Client: The target is probable peroxygenase 7 from Arabidopsis thaliana: MSHQTVALASKAKSPKPKRGKLDKEKMTALEKHVSFFDRNKDGTVYPWETYQGFRALGTGRLLAAFVAIFINMGLSKKTRPGKGFSPLFPIDVKNSHLCMHGSDTDVYDDDGRFVESKFEEIFNKHARTHKDALTAEEIQKMLKTNRDPFDITGWLSDYGEWKILHTLAQDKNGLLSEKSVRAIYDGSLFHQLEKKRSSSSSRGKKQKLP

The starting minibinder is: SELDEDMLEILKLMTMISRYFGKDDFAERAAEAFAVVKRRIENGEDVKEQNLREVFRLFREFLALARAIWDQ

Structure prediction before any mutation:
Amino acid sequence: MSHQTVALASKAKSPKPKRGKLDKEKMTALEKHVSFFDRNKDGTVYPWETYQGFRALGTGRLLAAFVAIFINMGLSKKTRPGKGFSPLFPIDVKNSHLCMHGSDTDVYDDDGRFVESKFEEIFNKHARTHKDALTAEEIQKMLKTNRDPFDITGWLSDYGEWKILHTLAQDKNGLLSEKSVRAIYDGSLFHQLEKKRSSSSSRGKKQKLP
Amino acid sequence: SELDEDMLEILKLMTMISRYFGKDDFAERAAEAFAVVKRRIENGEDVKEQNLREVFRLFREFLALARAIWDQ
Repeated sequence: MSHQTVALASKAKSPKPKRGKLDKEKMTALEKHVSFFDRNKDGTVYPWETYQGFRALGTGRLLAAFVAIFINMGLSKKTRPGKGFSPLFPIDVKNSHLCMHGSDTDVYDDDGRFVESKFEEIFNKHARTHKDALTAEEIQKMLKTNRDPFDITGWLSDYGEWKILHTLAQDKNGLLSEKSVRAIYDGSLFHQLEKKRSSSSSRGKKQKLP
Repeated sequence: SELDEDMLEILKLMTMISRYFGKDDFAERAAEAFAVVKRRIENGEDVKEQNLREVFRLFREFLALARAIWDQ
């Protein structure tokens, strides 16, 4: 088969961080991404917290509800190995790396940590129309190229989430800049979008009247 | 309106996601619903309850399709 199969087996042996309470410097990029939605900071994201997070980003009420249902139904089981079904579809933040397999998201290692060199490799491979941005078509090709063909369930969740993130982060021309794509992977996107939205509101109020 | 924009975006997402996973019969129905709802909104028709019922019906089907995939 391929060198990637051997490399994945080797990386599967990598030590996993076993921290009960993460500080900012040791928090994985994926944990940062998911923790944005952990509004009460209890380590679990319920659908209403997902909804609240998207509302904080400016998403309309009906769309935020749709997205929250889809995301929580798609991710809950994967973050709760051995815990069975829960009708509230909770997402365990500490286990979020189990949703993003290394083969589906080579930009993350087995523990969910951002791998800068892999990001640069994948971005440069797919940024063919613009050197510093991806089109919607290029994003779709990137996701299809990086998917594990044997993990269809993870793929459905990843694609749906990426379309939602693309909608939130695209520029006027429908492009995702390299900075935005990096922020999706390194866990900073949602905090950046929330800050930008708050800053825009504050600056509107800060404009002085003569 | 916010509701109108949300309905259209939901239909668009369901169409693109289902088409990508080869659920072309559902994707075609979702795309047809998108076109109908968009035209009703552009024509100023006050049929939001009808539009919303269509979106909810398709969403239930979409979740059933997604659940079948997720349970594989």

Consultant: All structures and binding effects here are computed, not measured.

Client: Judge the binder's isoleucine 10 to methionine edit: does binding drop?

Consultant: Yes, predicted binding drops. Ile10, in the first helix, nestles against target Leu62, Leu63 and Phe66, whereas methionine loses Leu63. The branched side chain probably fits this hydrophobic patch better. The starting design remains the baseline.

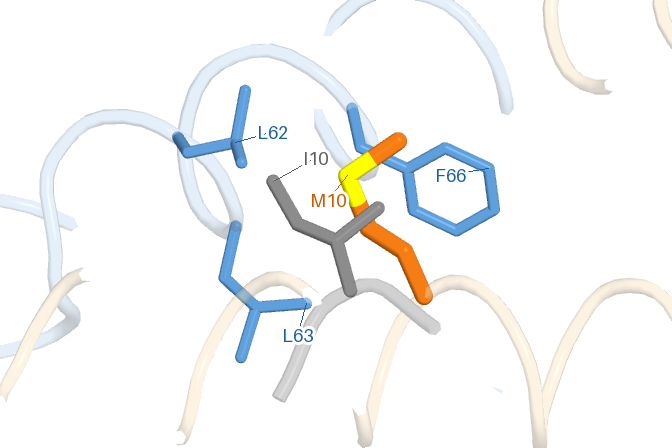
Isoleucine 10 to methionine beside target Leu62, Leu63 and Phe66, with the old side chain gray, the new orange and target residues blue. In every panel, a dashed line is a polar contact in that particular model; the discussion ignores those that don't recur across predictions.

Client: Would leucine 63 to phenylalanine make a stronger or weaker candidate?

Consultant: Slightly stronger, the predictions suggest. In the third helix, leucine touches target Ile69 and Met73. The ring meets target Phe66, Ile69 and Phe70, perhaps benefiting from aromatic neighbors, though binder Leu13 and Phe59 lose some packing. This becomes the baseline.

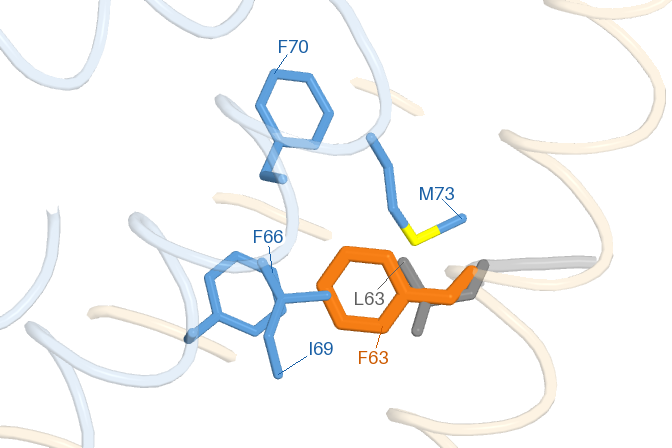
Leucine 63 to phenylalanine beside target Phe66, Ile69, Phe70 and Met73.

Client: Any benefit from serine 1 to aspartate, phenylalanine 21 to valine, arginine 67 to tyrosine and tryptophan 70 to phenylalanine?

Consultant: No predicted benefit, no harm. Binder positions 21 and 70 keep their packing partners, although tryptophan's hydrogen bond to target Ser157 goes. Position 67 trades target Phe85 for Phe89, and position 1 stays off the interface. The baseline stands.

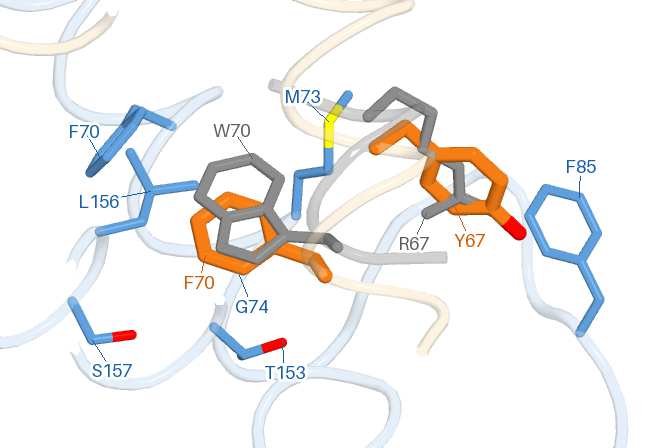
Tryptophan 70 to phenylalanine and arginine 67 to tyrosine, with target Met73, Phe85 and Ser157.

Client: Do glutamate 9 to glutamine, methionine 16 to valine, phenylalanine 21 to tyrosine and phenylalanine 62 to tyrosine reduce affinity?

Consultant: Yes, predicted affinity falls sharply, so none is kept. Position 9 loses its hydrogen bond to target Thr167, and position 16 shifts from target Lys163 to Tyr159. Both tyrosines retain their hydrophobic partners, with Tyr21 also bonding to target Ile152's backbone. Burying hydroxyls may be costly, but no single edit can be blamed.

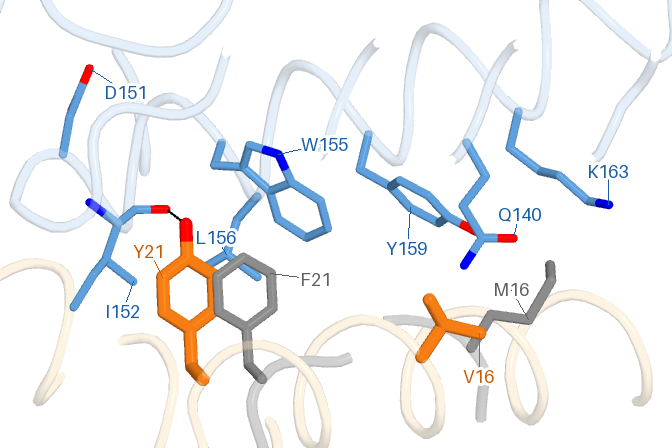
Phenylalanine 21 to tyrosine and methionine 16 to valine, with target Ile152, Trp155, Tyr159 and Lys163.

Client: Do leucine 13 to phenylalanine, methionine 16 to aspartate, phenylalanine 56 to leucine and arginine 67 to tyrosine disrupt association?

Consultant: No, modelled association improves, making this the baseline. Where Leu13 touches only target Lys163, Phe13 also reaches Phe66, Phe70, Gly160 and Ile164. Asp16 adds a salt bridge to that lysine, Tyr67 adds target Phe89, and position 56 stays marginal. Fuller packing and charge pairing plausibly share the credit.

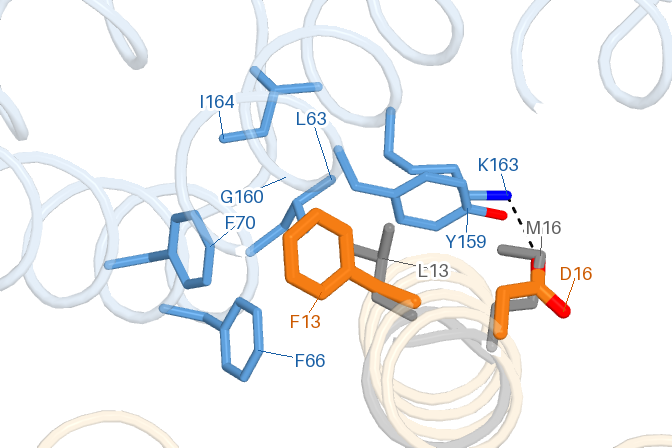
Leucine 13 to phenylalanine and methionine 16 to aspartate, with target Phe66, Phe70, Lys163 and Ile164.

Client: Judge glutamate 9 to threonine, methionine 14 to isoleucine, leucine 52 to isoleucine and phenylalanine 59 to tyrosine: does binding drop?

Consultant: No, predicted binding holds steady. Position 9 keeps target Leu63 but loses Thr167, position 14 keeps target Phe66, and position 52 is peripheral. Tyr59 gives up close packing against target Phe66 and Ile69, suggesting some tolerance there. The baseline is unchanged.

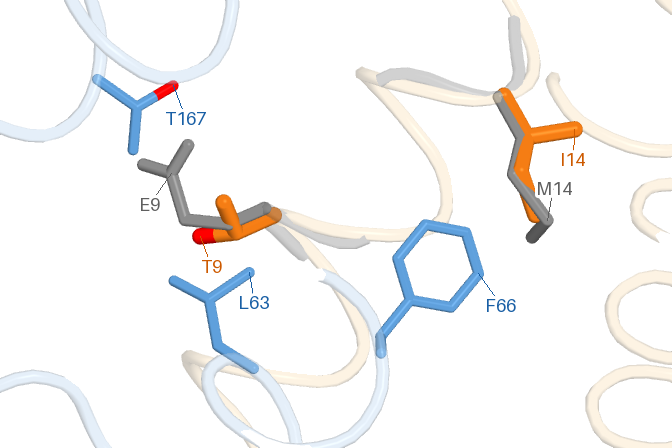
Glutamate 9 to threonine and methionine 14 to isoleucine, with target Leu63, Phe66 and Thr167.

Client: Would phenylalanine 21 to valine, alanine 66 to methionine and aspartate 71 to asparagine make a stronger or weaker candidate?

Consultant: Slightly stronger, by prediction, and it becomes the baseline. Ala66 only grazes target Leu156, while the longer methionine rests against it. Val21 retains target Trp155 and Leu156, and position 71 still just brushes target Lys77. Extra hydrophobic contact may help, though methionine's contribution isn't isolated.

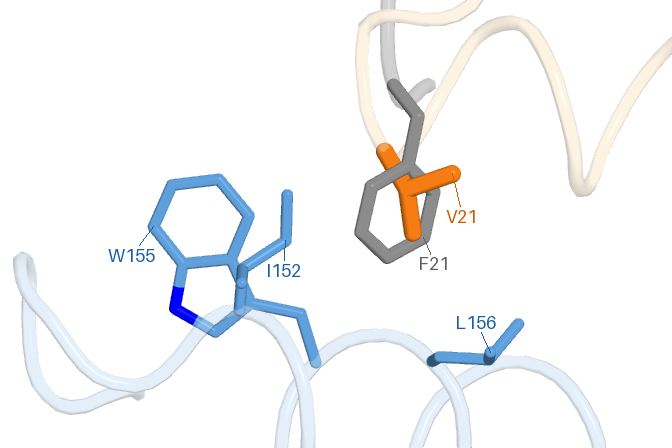
Phenylalanine 21 to valine beside target Ile152, Trp155 and Leu156.

Client: Any benefit from phenylalanine 63 to valine?

Consultant: Neither benefit nor harm is predicted. The ring spans target Phe66, Ile69, Phe70 and Met73, while valine reaches only Met73. That broader coverage appears dispensable in this baseline, though Phe63 stays.

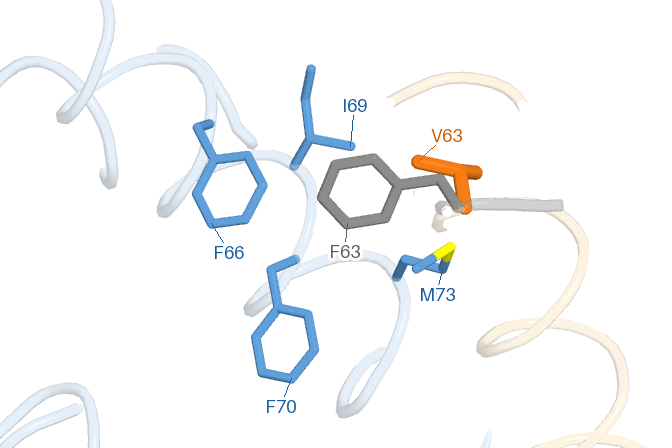
Phenylalanine 63 to valine beside target Phe66, Ile69, Phe70 and Met73.

Client: Does phenylalanine 13 to serine reduce affinity?

Consultant: Yes, expected affinity decreases greatly. Phe13 bridges target Phe66, Lys163, Ile164 and Thr167; with serine, the binder cannot be placed reliably. A small polar group presumably leaves this largely hydrophobic space unfilled. Phe13 stays.

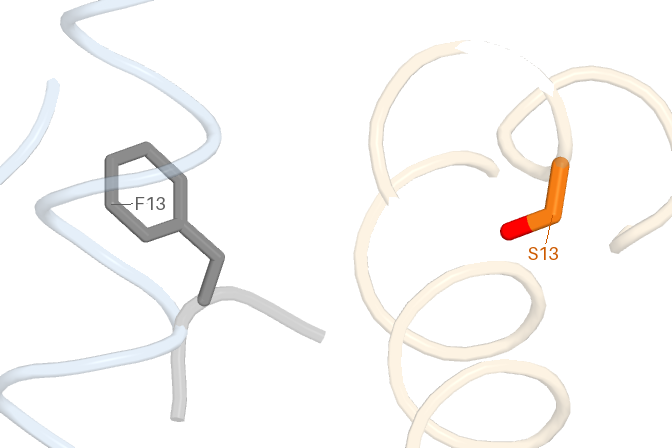
Phenylalanine 13 to serine, with the old binder overlaid on the new pose.

Client: Do glutamate 9 to isoleucine, isoleucine 17 to threonine, serine 18 to alanine and lysine 23 to asparagine disrupt association?

Consultant: Yes, predicted association weakens, so the baseline stands. Position 9 loses its hydrogen bond to target Thr167, and position 17 keeps target Tyr159 but loses Phe70. Positions 18 and 23 make no lasting contact either way. Threonine may be too small and polar for those rings, though the edits aren't separated.

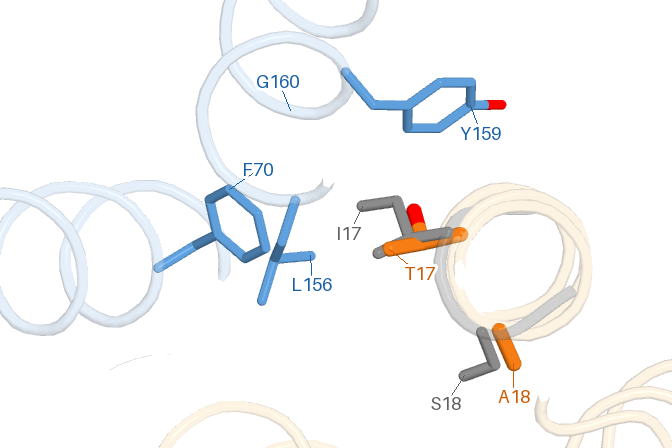
Isoleucine 17 to threonine and serine 18 to alanine, with target Phe70 and Tyr159.

Client: Judge phenylalanine 63 to leucine: does binding drop?

Consultant: No, computed binding holds steady. Leucine keeps target Ile69 and Met73 while losing Phe66 and Phe70. Binder Phe13 picks up target Phe70, so the ring's earlier slight advantage may depend on its surroundings. The baseline keeps Phe63.

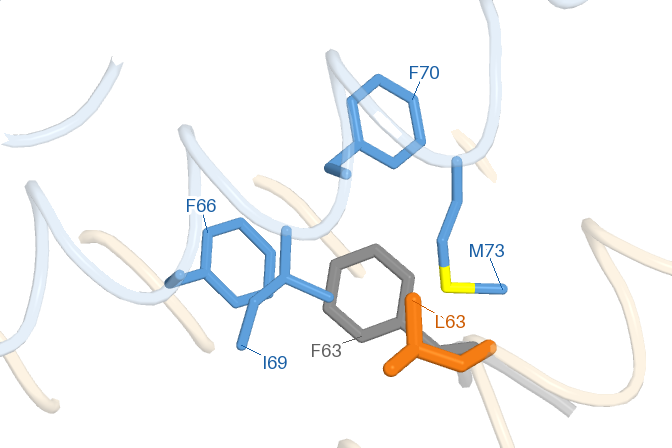
Phenylalanine 63 to leucine beside target Phe66, Ile69, Phe70 and Met73.

Client: Would arginine 19 to glutamate, valine 47 to glycine, glutamine 50 to glutamate and phenylalanine 59 to valine make a stronger or weaker candidate?

Consultant: Neither; predicted binding is equivalent, and none is adopted. Positions 19, 47 and 50 stay off the interface. Val59 loses target Ile69 but keeps Phe66, so a smaller hydrophobic group seems sufficient.

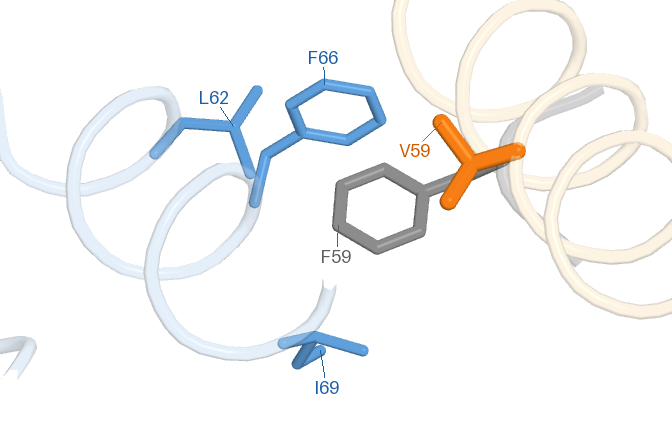
Phenylalanine 59 to valine beside target Leu62, Phe66 and Ile69.

Client: Any benefit from glutamate 9 to isoleucine, threonine 15 to isoleucine, phenylalanine 59 to valine and leucine 65 to glutamine?

Consultant: No predicted gain or loss, so the baseline holds. Ile9 again loses target Thr167, Val59 loses target Ile69, and positions 15 and 65 have no stable partners. Tolerating Ile9 here points toward Thr17 in the earlier decline, without proving it.

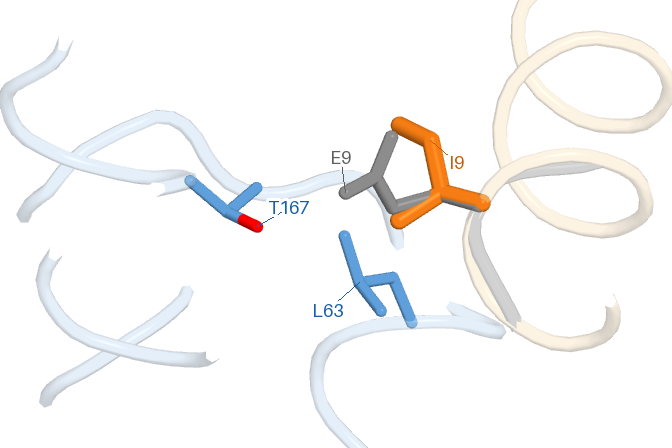
Glutamate 9 to isoleucine beside target Leu63 and Thr167.

Client: Do aspartate 16 to glutamate, phenylalanine 62 to valine and methionine 66 to isoleucine reduce affinity?

Consultant: No, modelled affinity seems steady. Glu16 preserves the salt bridge to target Lys163. Binder position 62 lets go of target Phe70 while position 66 gains it, possibly compensating. The baseline stays.

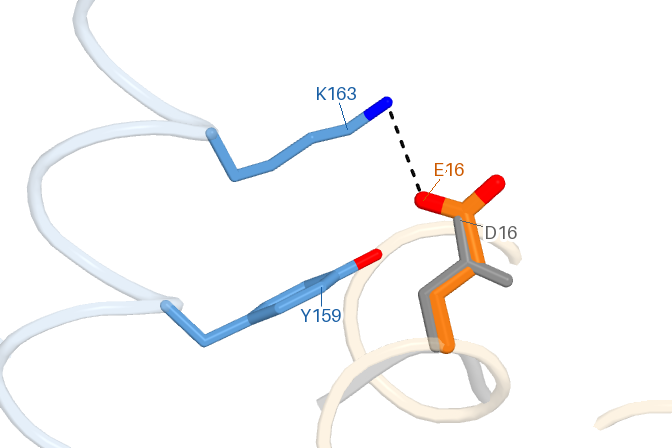
Aspartate 16 to glutamate beside target Tyr159 and Lys163.

Client: Do aspartate 6 to valine, phenylalanine 63 to isoleucine, isoleucine 69 to asparagine and tryptophan 70 to valine disrupt association?

Consultant: Yes, predicted association suffers severely, with no trustworthy bound arrangement. In the baseline, which stands, Asp6 hydrogen-bonds to the backbone of target Arg61, Leu62 and Leu63, something valine's side chain cannot do. Binder Ile69 covers target Ile152 and Leu156, while Trp70 lies against target Phe70, Met73, Gly74 and Leu156. Any of these losses could matter. Binder position 63 is less suspect, since it tolerates valine and leucine.

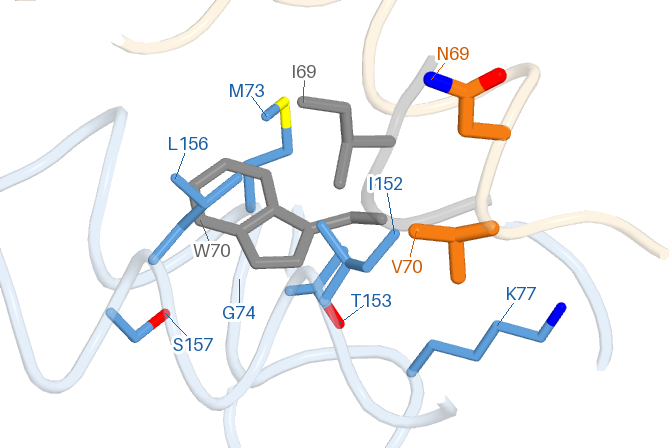
Tryptophan 70 to valine and isoleucine 69 to asparagine, with target Met73, Ile152, Leu156 and Ser157.

Client: Judge glutamine 72 to histidine: does binding drop?

Consultant: No, it is predicted to hold steady. The terminal glutamine only skims target Ile152 and Thr153, and histidine makes no lasting contact, so little seems at stake. Gln72 stays.

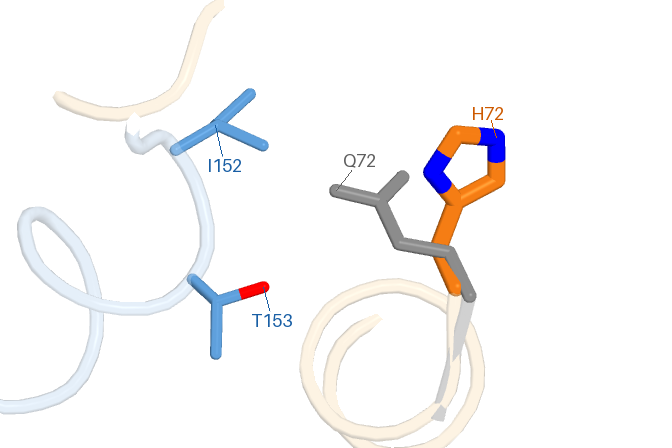
Glutamine 72 to histidine beside target Ile152 and Thr153.

Client: Which candidate is best overall?

Consultant: The current baseline, predicted to bind far better than the start: SELDEDMLEILKFMTDISRYVGKDDFAERAAEAFAVVKRRIENGEDVKEQNLREVLRLFREFFALMYAIWNQ

It carries the edits to Phe13, Asp16, Val21, Leu56, Phe63, Met66, Tyr67 and Asn71, and its interface is confidently modelled.

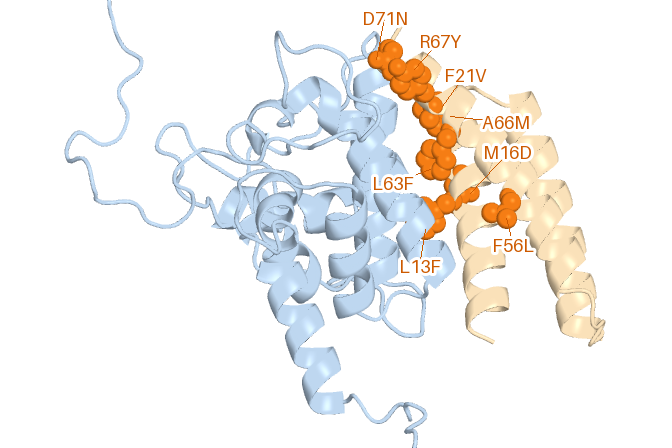
The final complex, target pale blue and binder pale orange, with side chains differing from the start as orange spheres.

Client: What does this target want from a binder?

Consultant: The predictions favor hydrophobic faces on the first and third helices, covering the target around Phe66, Phe70, Met73 and Leu156. The clearest preferences on the binder are branched Ile10 and a large hydrophobic ring at position 13.

Grouped edits suggest, less firmly, keeping the binder's Asp6 for backbone hydrogen bonds, an acid at 16 opposite target Lys163, hydrophobic side chains at binder positions 17, 66 and 69, and an aromatic at 70. Positions 21, 59 and 63 accept smaller hydrophobic groups.

The predictions argue against methionine at 10 and serine at 13. More tentatively, they discourage polar groups at 17 or 69, valine at 6 or 70, and paired tyrosines at 21 and 62.